Student: What surface of the target, a DUF2442 domain-containing protein, does this nanobody cover?

The target sequence is: MILNITNVEYLGDYSLLCLFNNGKKKRVDLTPLLSYPAFEELKDKSKFIQFGLDGTIFWANGADVSPEYLFDHGVDEA

The starting nanobody is: QVQLQESGGGLVQAGGSLRLSCVASGRPISNAVMVWFRQAPGKERKFVAAINGGTAVDAESVKGRFTISRDNAKNTVHLQMNSLKPEDTAVYYCHSIWNSGRENYWGKGTQVTVSS

Folding the sequences together gives this model.
């Protein structure tokens, strides 16, 4: 089964609530990614809030986060 | 195709409150990131607040005083402005962002003037 994000909610700060196509829901803190050059602009929360969803989570500057990363680094949620 | 119309601006005394509204037409805003910007005379347009889903981010200069909210059924976003200061005087613009910034729309703005 290819893992995909079917829904995402912004939780504030740098955290997202992700629903996966396997039925799992995970809370993911993306702060560790902000040290990468592609994500540095997203330290500005007015930019971070503007993410999109198209199978993955992505931003206008070209940064994206794979479903596998979000699944592996997320904390299970009800 | 998408049009944004701001309202609720005006003249208010320092310490007062105003509630701005932005009504969208042409497309439901439920999947948009909605943003308020403001532009004081002679200054650059500055971020005020944004909302994505039910969660908001505010500029530090307005934190605790302004609250952005949305009513998807009325296709409207609001900015509740409390404890207004003369430095809040500006034209306030509604901005809608779709597809992570690939589609952007701006309102014409509404003037807010805060007198001492």
């Amino acid at each position: 089964m290819i893992l995909n994000i079917t829904n995402v909610e912004y939780l504030g700060d740098y955290s997202l609530l992700c629903l996966f196509n396997n039925g799992k829901k995970k809370r993911v803190d993306l702060t560790p990614l902000l040290s990468y050059p592609a994500f540095e602009e997203l330290k500005d929360k007015s930019k971070f809030i503007q993410f999109g969803l198209d199978g993955t989570i992505f931003w206008a500057n070209g940064a994206d986060v794979s479903p596998e990363y979000l699944f592996d680094h997320g904390v299970d949620e009800a | 195709q998408v049009q944004l119309q701001e309202s609720g601006g005006g003249l208010v005394q320092a310490g007062g409150s105003l509630r701005l509204s932005c009504v969208a037409s042409g497309r439901p805003i439920s999947n948009a990131v909605m943003v308020w910007f403001r532009q004081a005379p002679g200054k650059e347009r500055k971020f005020v607040a944004a909302i994505n889903g039910g969660t908001a981010v505010d500029a530090e200069s307005v934190k605790g005083r302004f609250t952005i909210s949305r009513d998807n059924a009325k296709n409207t976003v609001h900015l509740q402005m409390n404890s207004l200061k003369p430095e809040d005087t500006a034209v306030y613009y509604c901005h809608s962002i779709w597809n992570s910034g690939r589609e952007n729309y701006w309102g014409k703005g509404t003037q807010v003037t805060v007198s001492s």

Tutor: It covers a patch of strands, loops and a short helix. Numbering each chain sequentially, rather than by an antibody scheme, the binder's CDR2 lies against target Tyr10 and Ile49, and its CDR3 against target Gln50 and Phe58. All structures and binding effects here are computed, not measured in a laboratory.

Student: Each mutant builds on the baseline, the best design so far. How do threonine in place of Val33 and tyrosine in place of Asn99 affect the bound state?

Tutor: It is predicted to be stabilised, and this becomes the baseline. In CDR1, Val33 rested on target Gln50, whereas threonine, with its added hydroxyl, touches target Ile49 and hydrogen-bonds to its backbone. In CDR3, Asn99 grazed target Phe58, whereas tyrosine reaches target Val8 and bonds to its backbone. The pose shifts, and binder Asn52 switches its backbone partner from target Ile49 to Tyr10. Neither mutation can take sole credit.

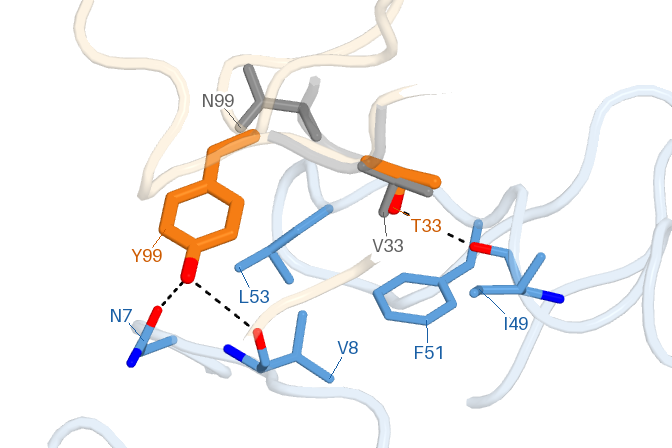
Thr33 and Tyr99 near target Val8 and Ile49, with the old side chains overlaid in gray, the new in orange and the target in blue. Here and below, any dashes link polar atoms that lie close in one sampled model; the text goes by what most predictions agree on, which may be fewer bonds.

Student: Does asparagine in place of Ala50 give the target a stronger partner?

Tutor: No, a far weaker one is predicted, with no reliable pose. This CDR2 alanine sits against target Ile49, where a larger, polar group probably cannot fit.

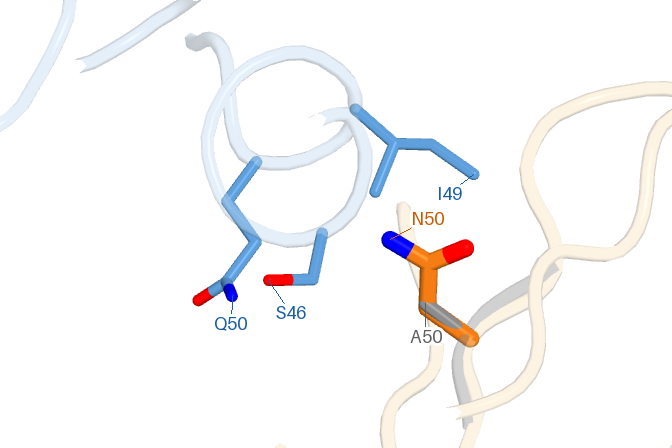
Asn50 in place of alanine, overlaid on the baseline pose near target Ser46, Ile49 and Gln50.

Student: What do glycine in place of Asn52 and asparagine in place of Tyr99 do to the strength of the complex?

Tutor: They weaken it greatly in the prediction, leaving the pose uncertain. Glycine removes the CDR2 side chain that meets target Tyr10 and Ile49, and asparagine is probably too short to reach target Val8. Either could be responsible.

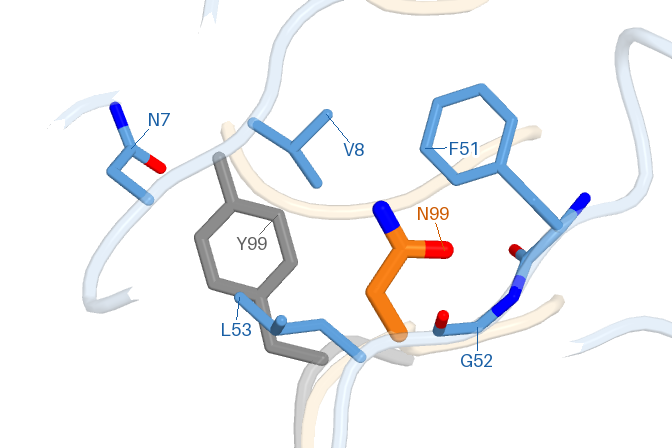
Asn99 in place of tyrosine, overlaid on the baseline pose near target Asn7, Val8 and Leu53.

Student: True or false: with tryptophan in place of Val57, the nanobody binds less well than the baseline.

Tutor: True, it is expected to bind far less well. This CDR2 valine nestles among target Tyr10, Lys45, Ser46 and Ile49. Tryptophan keeps only Lys45 and Ser46, and binder Asn52 also loses touch with target Ile49. The big ring seems to prop the hydrophobic surfaces apart.

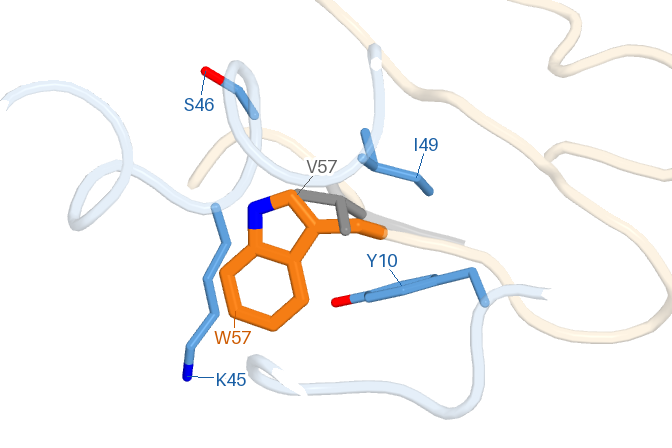
Trp57 in place of valine, with target Tyr10, Lys45, Ser46 and Ile49.

Student: Does isoleucine in place of Thr33 help or hurt?

Tutor: It hurts badly in the model. The bond to the backbone of target Ile49 goes, and isoleucine rests on target Gln50, as valine did. Binder Asn52 also reverts from target Tyr10 to Ile49. This suggests that threonine's hydroxyl helps set the arrangement.

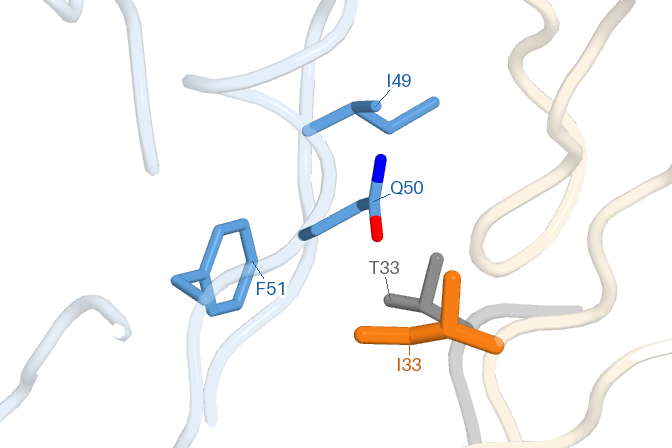
Ile33 in place of threonine, with target Ile49, Gln50 and Phe51.

Student: What's the effect of lysine in place of Gly53 and tyrosine in place of Gly54?

Tutor: Negative, and strongly so in the prediction, with no dependable pose. Both CDR2 glycines only skim target Glu9. Lysine might seem a good match for that acid, but the new side chains may crowd the surface or strain the loop.

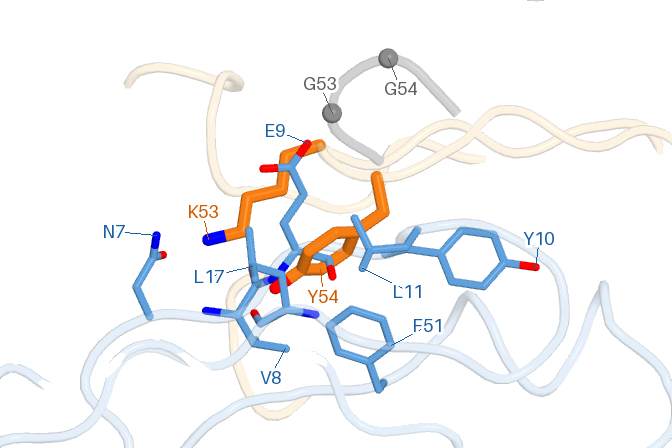
Lys53 and Tyr54 in place of glycines, overlaid on the baseline pose near target Val8, Glu9 and Tyr10.

Student: How would you characterise the impact of leucine in place of Ile97 and tryptophan in place of Gly101?

Tutor: The modelled bound state is essentially unaltered, so the baseline stays. Both are in CDR3. Leucine lies against target Gln50 just as its isomer did. Gly101 brushed target Leu53, Asp54 and Phe58, and tryptophan finds no lasting contact for its ring.

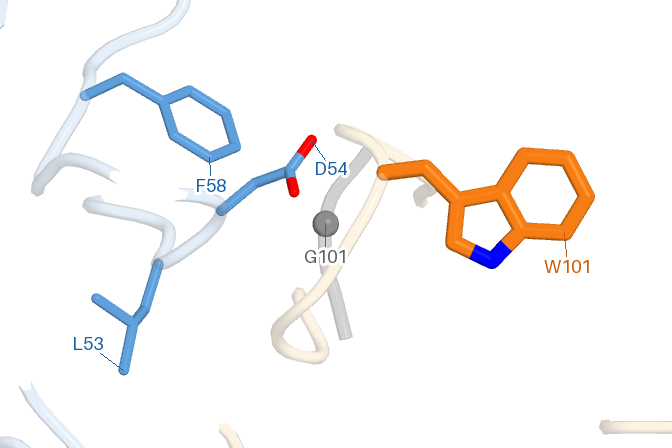
Trp101 in place of glycine, with target Leu53, Asp54 and Phe58.

Student: Does histidine in place of Gly101 make a stronger partner?

Tutor: No, an equivalent one is predicted. Histidine only grazes target Asp54, so this side chain too appears to have little to grip.

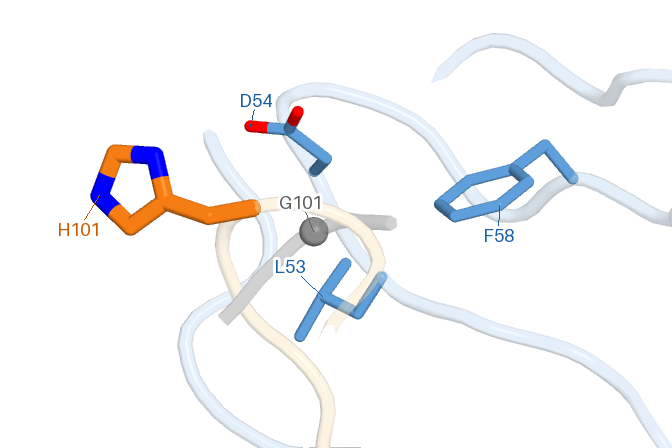
His101 in place of glycine, with target Leu53, Asp54 and Phe58.

Student: What does aspartate in place of Asn52 do to the complex?

Tutor: It is computed to weaken it severely, and no trustworthy pose emerges. Aspartate has nearly the same shape, but cannot donate a hydrogen bond as the amide can to the backbone of target Tyr10. A negative charge near target Glu9 may add to the cost.

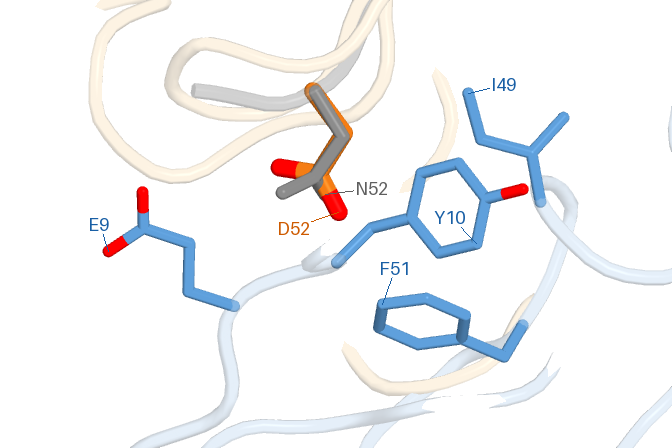
Asp52 in place of asparagine, overlaid on the baseline pose near target Glu9, Tyr10 and Ile49.

Student: True or false: with glycine in place of Trp98, the nanobody no longer binds as well.

Tutor: False; it is predicted to bind far better, and this becomes the baseline. The CDR3 tryptophan had no consistent target contact. Now binder Gly98 and Ser100 hydrogen-bond to target Leu53, backbone to backbone, although binder Tyr99 gives up its bond to target Val8. Glycine's flexibility probably lets the loop settle against the target's main chain.

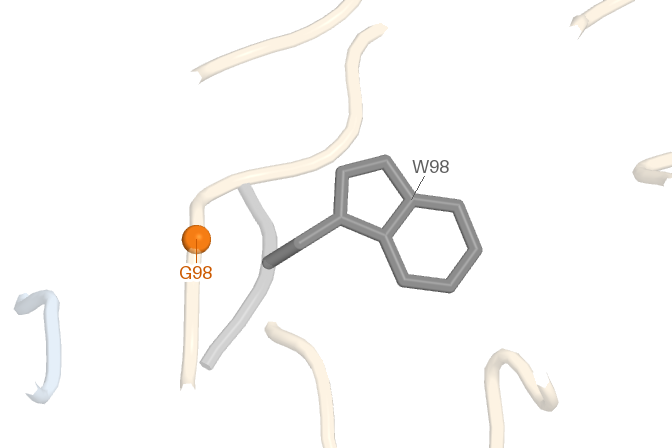
Gly98 in place of tryptophan, with no target residue close enough to be drawn.

Student: Does threonine in place of Ala56 help or hurt?

Tutor: Neither, by the prediction, so it is not kept. Neither side chain at this CDR2 position engages the target steadily. Neighbouring Val57 loses contact with target Tyr10, at no evident cost.

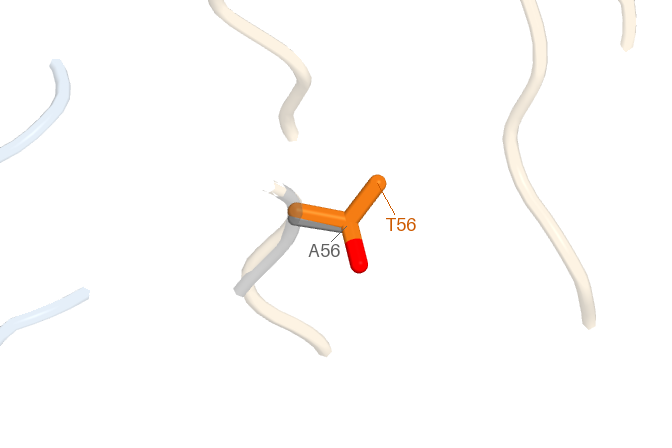
Thr56 in place of alanine, with no target residue close enough to be drawn.

Student: What's the effect of leucine in place of Ile51 and alanine in place of Thr55?

Tutor: Negative, in the model. Both are in CDR2. Leucine, like isoleucine, only skims target Ile49. Alanine still touches target Tyr10 but loses threonine's bond to its backbone. Further away, binder Gly98 and Gly101 lose their backbone bonds to target Leu53. I can't separate the two mutations' effects.

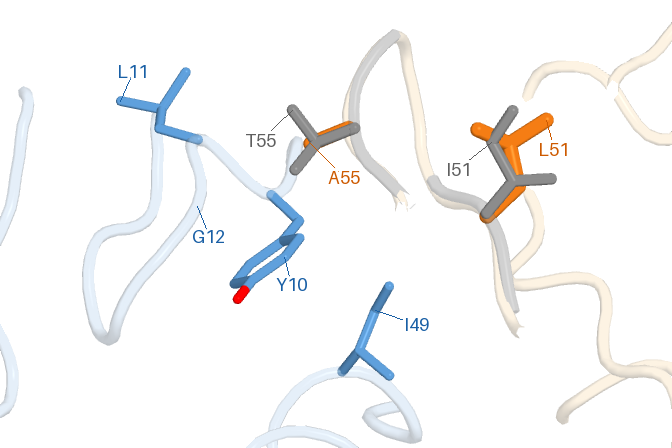
Leu51 and Ala55 in place of isoleucine and threonine, with target Tyr10, Leu11 and Ile49.

Student: How do phenylalanine in place of Thr33 and asparagine in place of Thr55 affect the bound state?

Tutor: It is predicted to be greatly destabilised, with no convincing pose. The threonines bonded to the backbone at target Ile49 and Tyr10 respectively. Phenylalanine is bulky and lacks a hydroxyl, which fits the isoleucine result at 33, but Asn55 may contribute too.

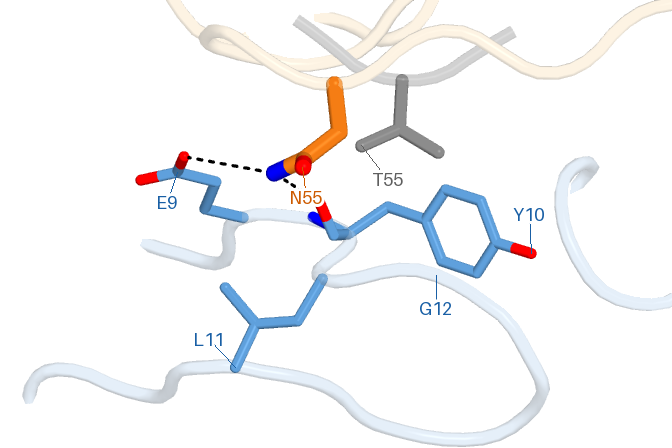
Asn55 in place of threonine, with target Glu9, Tyr10 and Leu11.

Student: Does arginine in place of Gly54 give the target a stronger partner?

Tutor: No, the computed binding is about equal, so the baseline stands. Arginine, like glycine, merely brushes target Glu9, forming no salt bridge. Binder Tyr99 gains contacts with target Thr6, Asn7 and Leu53, without clear benefit. So position 54 can accept at least one large side chain.

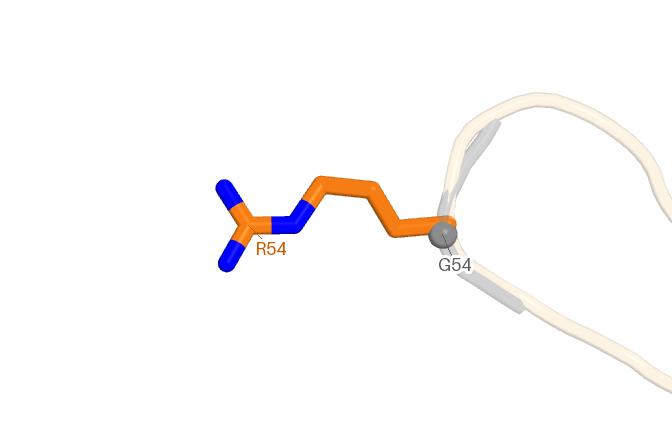
Arg54 in place of glycine, with no target residue close enough to be drawn.

Student: What does valine in place of Thr55 do to the strength of the complex?

Tutor: Nothing notable is predicted, and threonine stays. Valine loses the backbone bond to target Tyr10, but lies against both Tyr10 and Leu11, while binder Val57 slips off Tyr10. The hydroxyl here seems dispensable when a similar shape fills the space.

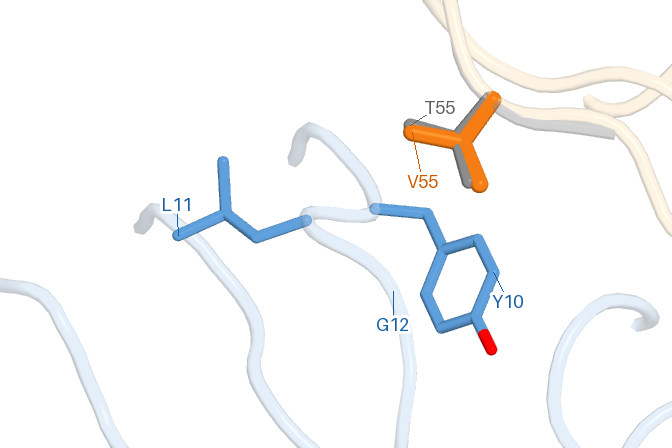
Val55 in place of threonine, with target Tyr10, Leu11 and Gly12.

Student: True or false: with tyrosine in place of Asn52, the nanobody binds less well.

Tutor: True, far less well in the prediction. Tyrosine leaves target Tyr10 and Ile49 for Val8, Glu9 and Phe51, bonding to the Val8 backbone. Other contacts appear, but binder Gly98 and Ser100 lose their bonds to target Leu53. The larger side chain apparently disturbs the fit as far away as CDR3.

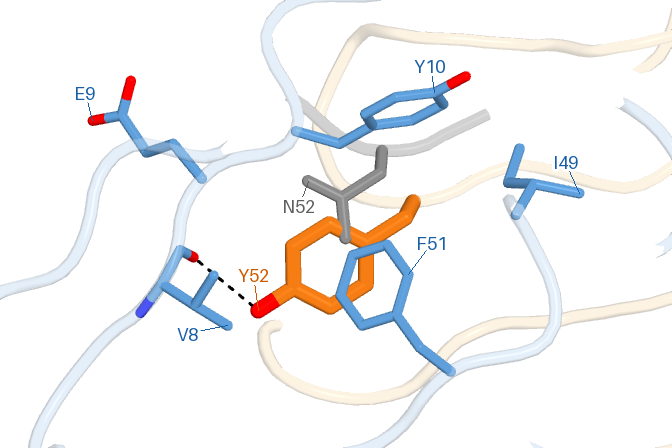
Tyr52 in place of asparagine, with target Val8, Glu9, Tyr10 and Phe51.

Student: Do tyrosine in place of Asn31 and isoleucine in place of Thr33 help or hurt?

Tutor: They are expected to hurt greatly, and the pose is unresolved. Asn31, in CDR1, only grazed target Asn7. Isoleucine again removes the hydroxyl facing target Ile49 and was already damaging alone, so this says little about Tyr31.

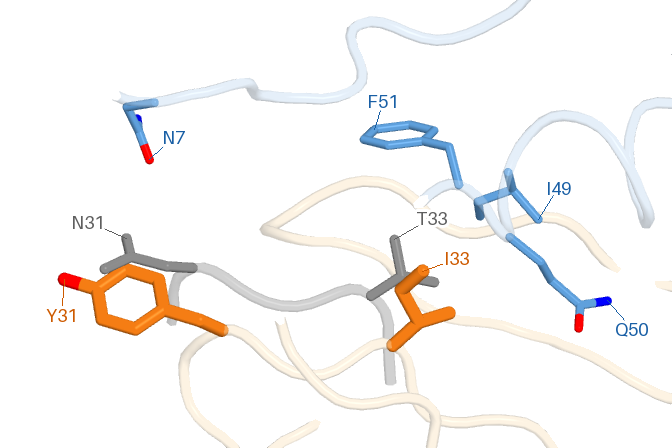
Tyr31 and Ile33 in place of asparagine and threonine, with target Asn7, Ile49 and Gln50.

Student: Which design comes out best overall?

Tutor: The one carrying Thr33, Gly98 and Tyr99. It has a confidently modelled interface and is predicted to bind far better than the start.

Its sequence is: QVQLQESGGGLVQAGGSLRLSCVASGRPISNATMVWFRQAPGKERKFVAAINGGTAVDAESVKGRFTISRDNAKNTVHLQMNSLKPEDTAVYYCHSIGYSGRENYWGKGTQVTVSS

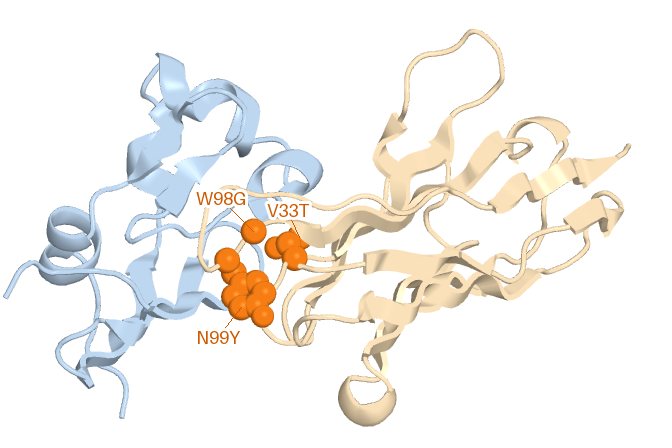
The whole final complex, with the target pale blue, the binder pale orange and the side chains that differ from the start as orange spheres.

Student: So what does this target want from a binder?

Tutor: The predictions favour hydrogen bonds to its exposed backbone. That means binder Thr33 for target Ile49, the neutral amide of Asn52 for target Tyr10, and glycine at 98, which seems to let the CDR3 main chain pair with target Leu53. Around target Ile49 they favour compact, nonpolar side chains, as in binder Ala50 and Val57, while threonine or valine suits position 55. Binder Val35 and Ile97 cover target Gln50, and binder Arg102 touches target Phe58 and forms a salt bridge with Asp54, though positions 35 and 102 are untested.

They disfavour larger hydrophobic residues at 33, asparagine at 50, aspartate or tyrosine at 52, tryptophan at 57, and lysine at 53 combined with tyrosine at 54. Extra bulk at 54, 56 or 101 brings no predicted gain in these mutants.